Interviewer: The surface in question belongs to a RiboL-PSP-HEPN domain-containing protein from Actinomycetes, and the binder covering it is a nanobody.

The target sequence, possibly just one domain, is MTSRGRAEVARRKQRLTSLFKTIDGADLSGELISHYSRYLCILTSGFVEQSVKELVTEYCRKRSSEPIQRYVGSQLKKLRNIDSEKLKQLIESFSVEWWREISEKYPDQLESIGSIATVRNNVSHGGDTGITMSTMLQYFNDACILMDKLSEVFDPE

The starting nanobody is QVQLVESGGGLVQAGGSLRLSCGASGTTFGVFIMGWYRQASGKQRELVASIGLMGTTKYADSVKGRFTISRDNAKNTVYLQMNSLKPEDTAVYYCKAILYRGGKRYDYWGQGTQVTVSS

Predicted complex (target, then binder):
């Protein structure tokens, strides 16, 4: 039986993977692929944000009282458009050792999280980015790797 | 510049098999959508199979279940395994690469390799 946090991350990952596959290899104009790549970046940012929140919520649900869970929930509501610095602050608030391991072993994945957040900000303010489909796939793969690691940390088994 | 070189074509009896290869030089292979097209004498060039960046494959209805496209990005090579060949499969087979960059699409073609399927 998969725990609630892991199950939710897996469900969101599967949904987003399916969207990437839908346009993978499609015979589309460069303009349409560019539009879809920006859209997929927004969705990937949301995937990271929601996955982190679900994993932390599940961690606290299993290990703390209801008043603490409510407090943590209120802090998670303030967390938007997660980049590597916001993730650092969150993880270090639980354990400096956890962040040290993640930052030492997953530097490329953390860089991609930052890049996703930057691109999302540009798109949300009406900016036109030059992001390619291959770059977006790289960012999504890195996000998946990092969320799988966070699943091990916050929702073991 | 991208250069695509096909190999593996030839003469084969109906029911036989061939494996086509397409090697790419002068670039990083993994950023291209790859495909195989064919053109029979007097007919239009048609898509046979394609493979995307995530390995998503598409096939023409006429070859589904008989042909398999695959890629090896480390070797800069795309393959077309053709089984249960029919005389109707006789054509020149072309490798194609599609690159999306800067909101534009770039198509690159190989020179083609002849496949002839005899009765």
């Amino acid at each position: 039986m998969t725990s609630r946090g892991r199950a939710e991350v897996a469900r969101r990952k599967q949904r987003l993977t399916s969207l990437f596959k839908t346009i993978d290899g499609a015979d589309l104009s460069g303009e349409l692929i560019s539009h879809y790549s920006r859209y997929l970046c927004i969705l990937t940012s949301g995937f990271v944000e929601q996955s982190v929140k679900e994993l932390v919520t599940e961690y606290c649900r299993k290990r703390s009282s209801e008043p603490i869970q409510r407090y943590v929930g209120s802090q998670l509501k303030k967390l938007r458009n997660i980049d590597s610095e916001k993730l650092k602050q969150l993880i270090e608030s639980f354990s400096v050792e956890w962040w040290r391991e993640i930052s030492e072993k997953y530097p490329d994945q953390l860089e991609s999280i930052g890049s996703i957040a930057t691109v999302r900000n540009n798109v949300s303010h009406g900016g036109d980015t030059g992001i390619t489909m291959s770059t977006m796939l790289q960012y999504f793969n890195d996000a998946c790797i990092l969320m799988d690691k966070l699943s091990e940390v916050f929702d073991p088994e | 510049q991208v250069q695509l070189v096909e190999s593996g074509g030839g003469l084969v009896q109906a029911g036989g098999s061939l494996r086509l290869s397409c090697g790419a030089s002068g670039t990083t292979f993994g950023v291209f959508i790859m495909g195989w097209y064919r053109q029979a004498s007097g007919k239009q060039r048609e898509l046979v199979a394609s493979i995307g960046l995530m390995g998503t494959t598409k096939y023409a209805d006429s070859v589904k279940g008989r042909f398999t496209i695959s890629r090896d990005n480390a070797k800069n090579t795309v393959y077309l395994q053709m089984n249960s060949l029919k005389p109707e499969d006789t054509a020149v087979y072309y490798c194609k690469a599609i690159l999306y960059r800067g909101g534009k699409r770039y198509d690159y073609w190989g020179q083609g390799t002849q496949v002839t399927v005899s009765s």

What does that surface look like?

Designer: It combines helices and loops. One target helix presents Phe20, Lys21 and Asp24, then a loop through Asp27 and Leu28 leads into a helix bearing Glu31, Ile33 and Ser34. Met133, Ser134 and Leu137 lie alongside. The nanobody's CDR2 sits around Asp24, CDR3 covers the stretch from Asp27 to Ile33, and CDR1 touches Gly25 and Ser134. Numbering is sequential along each chain, not by an antibody scheme. All structures and binding effects here are computed, not measured, and may be mistaken.

Interviewer: Each trial is compared with the working design, the best so far. What does G103S/K104R do in CDR3?

Designer: It brings a predicted gain, and both mutations are kept. Ser103 retains glycine's backbone hydrogen bond to the target's Glu31 and adds packing against it. Position 104 only grazes the target's Gly30, as lysine or arginine. The serine is the likelier contributor, though the two aren't tested separately.

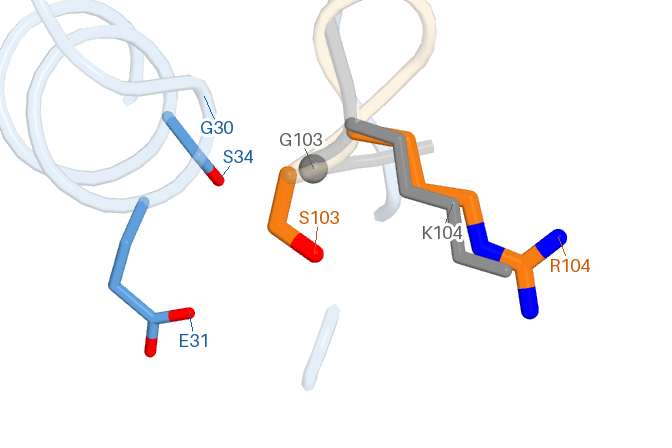
G103S/K104R is shown near the target's Gly30, Glu31 and Ser34, with old side chains gray, new ones orange and target residues blue. Throughout, dashed lines are the polar contacts of just the one model drawn; the description keeps to bonds found in a majority of the models.

Interviewer: And Y100F/R104K?

Designer: Computed binding goes down. The binder's Tyr100 normally hydrogen-bonds to the backbone of the target's Leu28 and lies against Leu28, Gly30 and Ile33. Phenylalanine lacks the hydroxyl, which may matter, but position 104 also changes and the variant has no reliable pose to inspect.

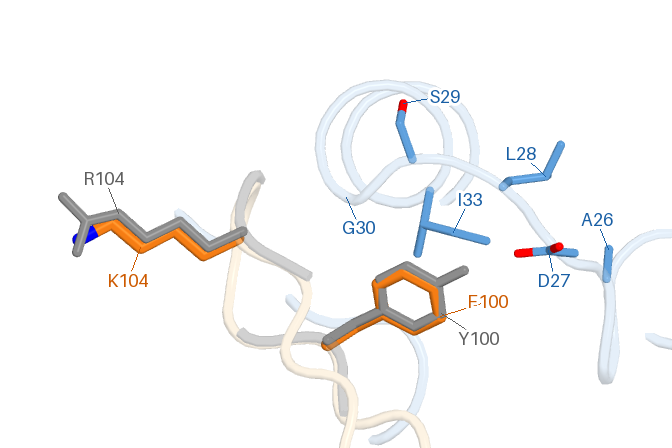
Y100F/R104K is shown beside the target's Leu28, Gly30 and Ile33.

Interviewer: What about L53R/Y100N?

Designer: That is a large predicted loss. Leu53, in CDR2, rests on the target's Met133 and Ser134, so arginine brings charge to a partly greasy patch, while Asn100 gives up the aromatic ring. Either could hurt, and the model cannot place this variant with confidence.

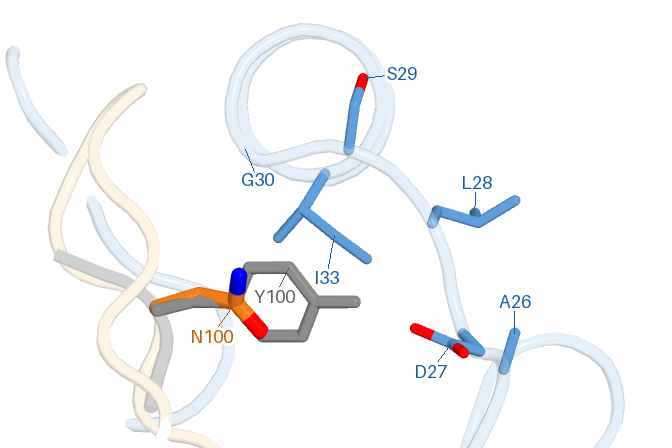
Y100N is shown near the target's Leu28, Gly30 and Ile33.

Interviewer: How does Y100F/R105H fare?

Designer: It comes out far behind in the prediction. The binder's Arg105 forms a salt bridge with the target's Asp27 and, like Tyr100, bonds to the Leu28 backbone. Histidine is shorter and mostly neutral, so the pair plausibly weakens both holds on that loop, although the pose is too uncertain to tell.

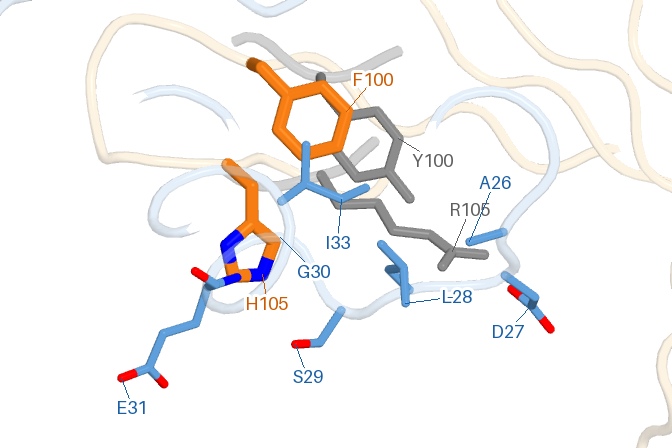
Y100F/R105H is shown by the target's Asp27, Leu28 and Gly30.

Interviewer: What happens with S103W?

Designer: The modelled interface improves greatly, and the tryptophan joins the working design. Serine engages just Glu31 on the target. Trp103 keeps that backbone bond and packing, spreads across Ser34, His35, Arg38, Asp128, Thr129 and Gly130, and hydrogen-bonds to Asp128. Its broad ring system apparently fills a space between helix and loop that serine leaves open.

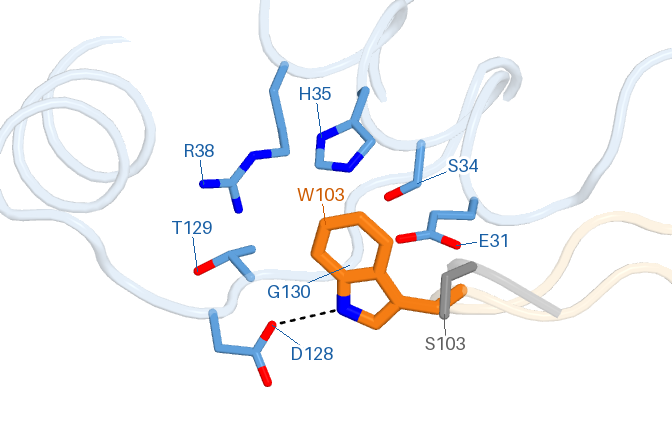
S103W is shown among the target's Glu31, Ser34, His35, Arg38 and Asp128.

Interviewer: Next is I33H/Y100I, in CDR1 and CDR3.

Designer: The prediction puts it behind, and the pose shifts. The binder's residue 33 trades packing on the target's Gly25 for packing and a hydrogen bond with Asp24. Ile100 still touches the target's Ile33 and reaches Met133, but loses tyrosine's bonds to the Ala26 and Leu28 backbone. Trp103 also lets go of Glu31. New CDR3 bonds to the target's Gly130 and Ile131 seem not to compensate.

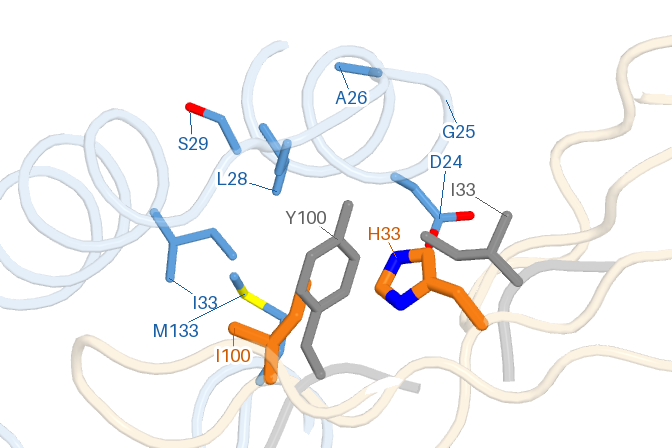
I33H/Y100I is shown with the target's Asp24, Gly25, Leu28, Ile33 and Met133.

Interviewer: And I33R/T56S?

Designer: The modelled interface deteriorates. Arg33 bonds to the target's backbone at Asp24 and Ala26. In CDR2, however, Thr56's packing and hydrogen bonds with Asp24 give way to a serine bond with the target's Lys21 backbone, and Trp103 slips off Thr129 and Gly130. Those losses may outweigh the additions, but neither mutation is isolated.

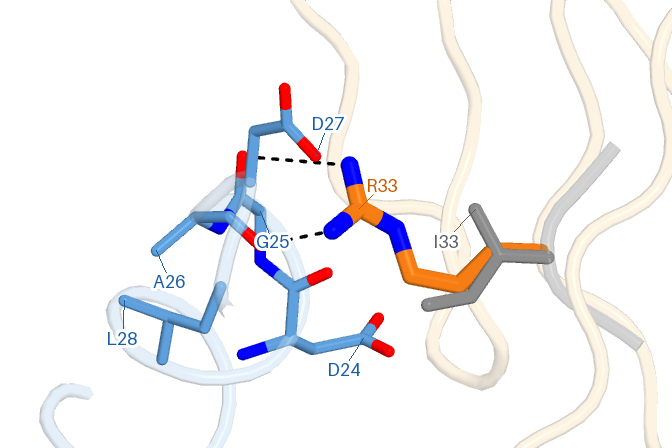
I33R is shown near the target's Asp24, Gly25 and Ala26.

Interviewer: What does I33N/W103K give?

Designer: A predicted loss. Asn33 only skims the target's Gly25 and Ala26. Lys103 touches Glu31 and makes a salt bridge with Asp128, yet abandons most of the surface tryptophan covers. That suggests a charge pair is a poor substitute for broad packing here, though the asparagine may share the blame.

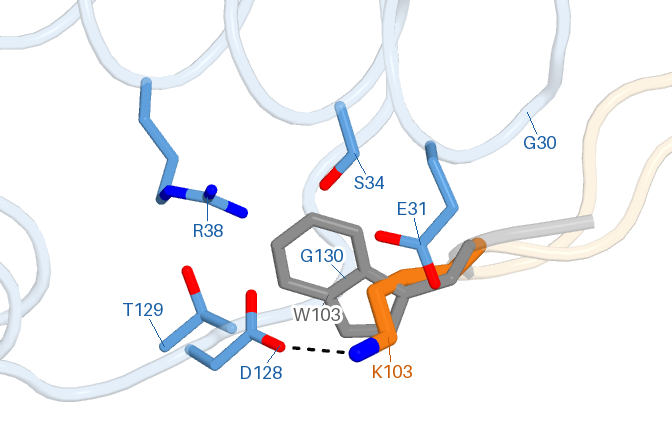
W103K is shown with the target's Glu31, Ser34, Arg38 and Asp128.

Interviewer: How about I33K/G102P?

Designer: Computed binding goes up, and both mutations carry forward. Lys33 swaps packing on the target's Gly25 for a hydrogen bond to the Ala26 backbone. Pro102 settles against the target's Gly130 and Thr132, which glycine only brushes, and may stiffen CDR3. Trp103 leaves Glu31 and gains a backbone bond to Ser34, while in CDR2 Thr56 picks up Gly25 and Leu53 loses Met133. The credit can't be divided between the mutations.

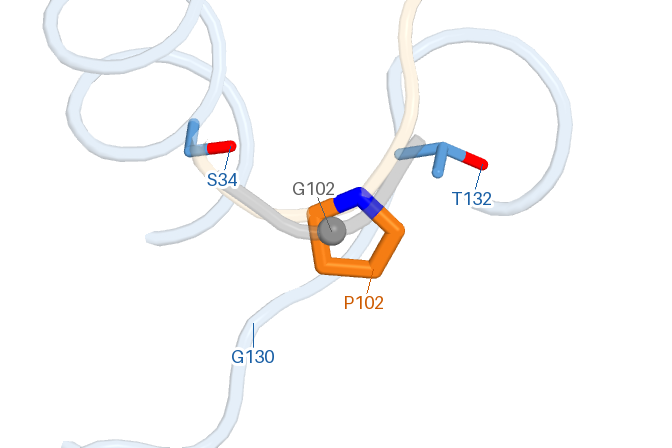
G102P is shown beside the target's Ser34, Gly130 and Thr132.

Interviewer: What follows from R105N?

Designer: The modelled interface deteriorates. Asn105 still bonds to the target's Leu28 backbone and now touches Gly30, but the salt bridge with Asp27 is gone. The binder's Tyr100 also loses its Leu28 bond and Gly30 packing. I infer that this position benefits from a long, positive side chain.

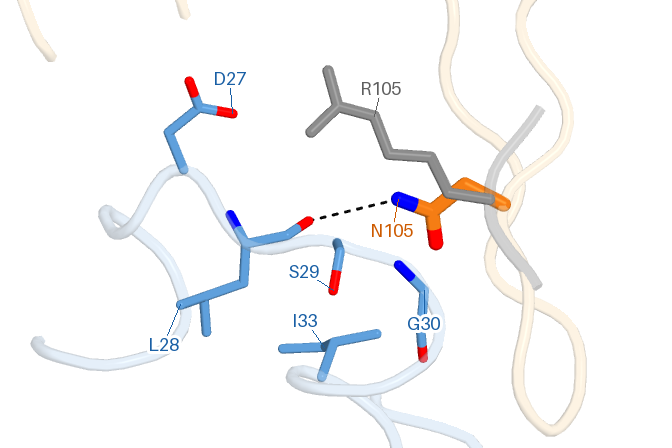
R105N is shown near the target's Asp27, Leu28 and Gly30.

Interviewer: And R104S?

Designer: Computed binding is essentially unchanged, so arginine stays. Both side chains merely graze the target's Gly30, and Trp103 regains packing on Glu31 with no evident benefit. Position 104 seems to contribute little directly.

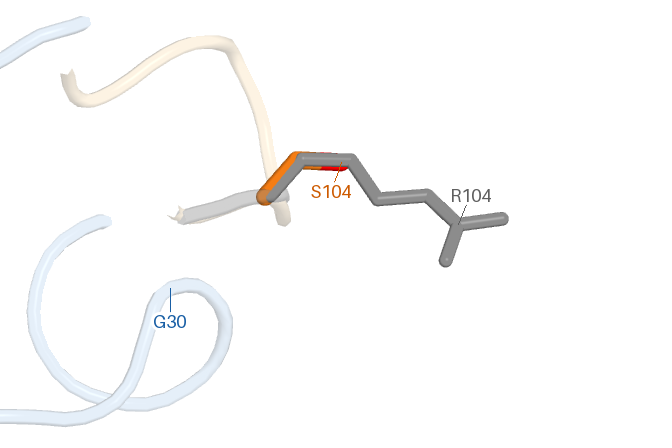
R104S is shown beside the target's Gly30.

Interviewer: What about R101N, also in CDR3?

Designer: Computed binding drops sharply. Its own contacts don't explain that, since arginine only brushes the target's Ser34 and Thr132, and asparagine only Ile33. Nearby, though, Tyr100 loses the target's Gly30, and Trp103 loses its Ser34 bond and His35 packing. Arg101 may help hold the binder's loop in shape.

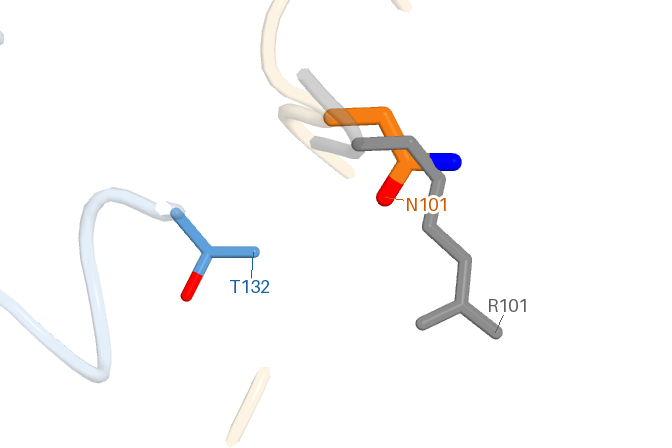
R101N is shown near the target's Thr132.

Interviewer: How does V31P/W103S turn out?

Designer: There is a large predicted loss. Position 31, in CDR1, hardly meets the target's Ser134 either way. Ser103 forfeits tryptophan's packing on Ser34, His35, Arg38 and Gly130, along with the bonds to Ser34 and Asp128. This mirrors S103W, so position 103 is the likely cause, though proline could also disturb CDR1.

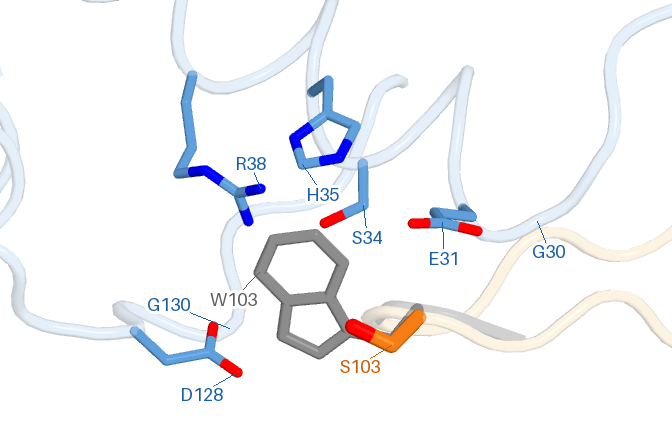
W103S is shown among the target's Ser34, His35, Arg38 and Asp128.

Interviewer: And M54S, in CDR2?

Designer: The modelled interface deteriorates badly, leaving no trustworthy pose. Met54 lies against the target's Phe20, Lys21, Asp24 and Leu137, with its backbone bonded to Asp24. A small polar serine presumably cannot fill that largely hydrophobic patch.

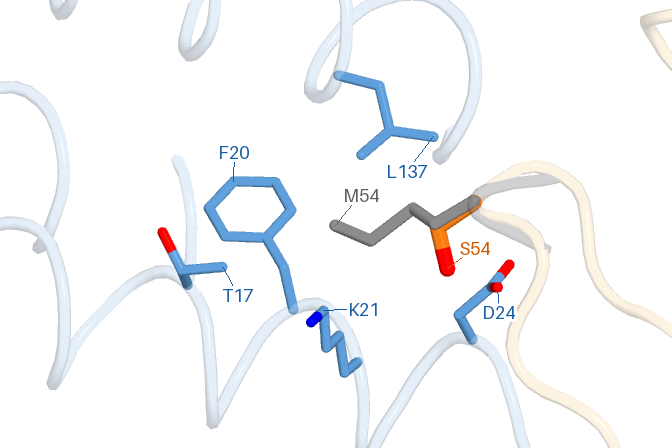
M54S is laid onto the working design's pose, near the target's Phe20, Lys21, Asp24 and Leu137.

Interviewer: What does I98Y/R104Y do?

Designer: It comes out behind in the prediction. These CDR3 positions remain at the fringe, 98 by the target's Asp27 and 104 by Gly30. The binder's Phe32 even gains packing on the target's Asp24, Ile33 and Met133, so the contacts leave the loss unexplained.

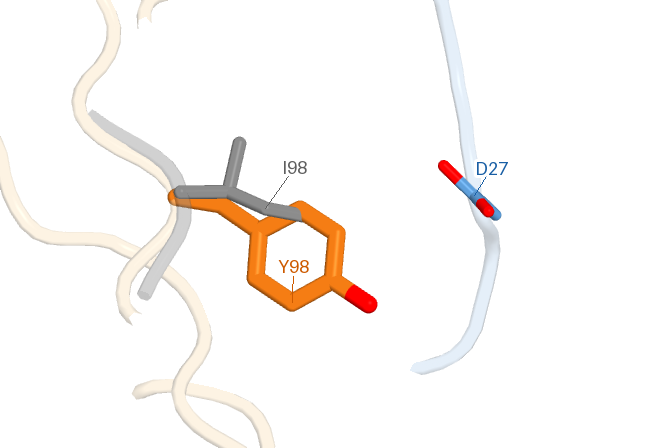
I98Y is shown beside the target's Asp27.

Interviewer: And L53F/Y100H?

Designer: Computed binding goes down. Phe53 keeps the backbone bond to the target's Asp24 and packing on Leu137, but loses Ser134. His100 leaves Leu28 and Gly30, lying instead against the target's Ile33, Ser34 and Thr132 and bonding to Ser34 and the Met133 backbone. The new bonds may be worth less than tyrosine's hold on the loop, though Phe53 could also be responsible.

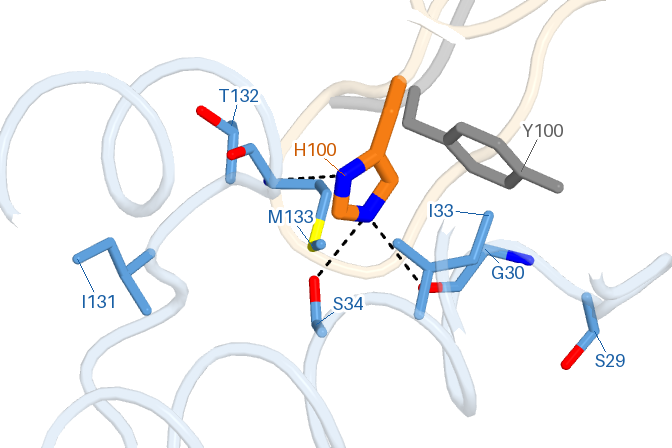
Y100H is shown with the target's Gly30, Ile33, Ser34, Thr132 and Met133.

Interviewer: What comes of I98V/Y100D?

Designer: The result is a predicted loss. Val98 has no lasting contact where isoleucine brushes the target's Asp27. Asp100 retains only the target's Ile33, losing Leu28 and Gly30. A short, charged side chain seems ill suited to replacing the ring, although it isn't tested alone.

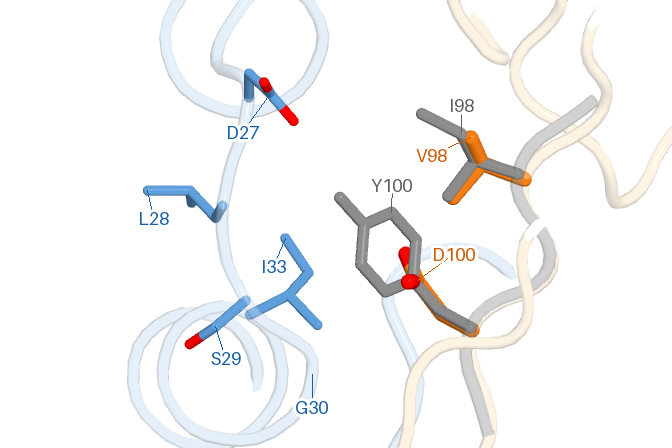
I98V/Y100D is shown near the target's Asp27, Leu28, Gly30 and Ile33.

Interviewer: How does T56S/I98K compare?

Designer: It falls far behind in the prediction, with no dependable pose. Thr56 bonds to the target's Asp24 and rests against Asp24 and Gly25, and serine lacks its methyl group. Lys98 introduces charge at a position that hardly touches the target. Both T56S variants lose ground, but each carries another mutation.

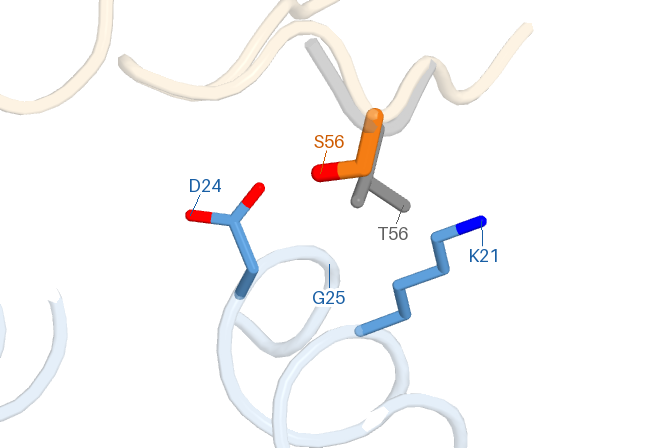
T56S is laid onto the working design's pose, near the target's Lys21, Asp24 and Gly25.

Interviewer: Which design is best overall?

Designer: The one carrying I33K/G102P/G103W/K104R relative to the start. It comes out far ahead of the starting nanobody in the prediction, with a confidently modelled interface.

Its sequence is QVQLVESGGGLVQAGGSLRLSCGASGTTFGVFKMGWYRQASGKQRELVASIGLMGTTKYADSVKGRFTISRDNAKNTVYLQMNSLKPEDTAVYYCKAILYRPWRRYDYWGQGTQVTVSS

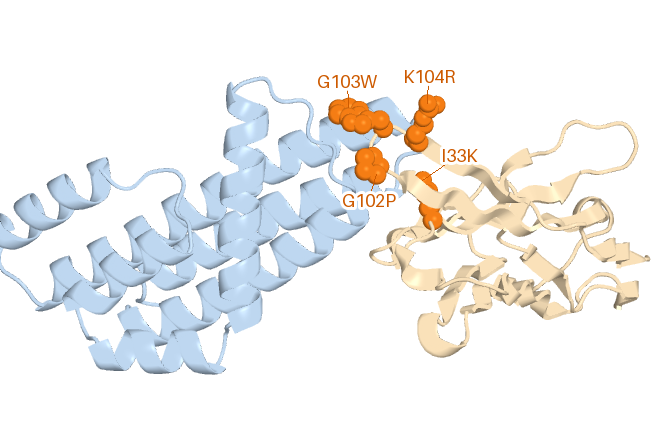
The whole final complex is shown with the target pale blue, the binder pale orange and the side chains that differ from the start as orange spheres.

Interviewer: So what does this target want from a binder?

Designer: The predictions favor a large aromatic at binder position 103, with tryptophan covering the target's Ser34, His35 and Arg38, and a long hydrophobic side chain at 54, with methionine against Phe20 and Leu137. They favor arginine at 105 for the target's Asp27, and arginine at 101 despite its scant contact. Tyr100 along the target's Leu28 loop, and Leu53 and Thr56 around its Asp24, also look worth keeping, though their replacements all come paired with other mutations. Lys33 and Pro102 are favored together, while 104 tolerates serine. Avoid shrinking the main packing residues, removing the charge at 105, or assuming that a new hydrogen bond makes up for lost surface or that a residue with little contact is free to change.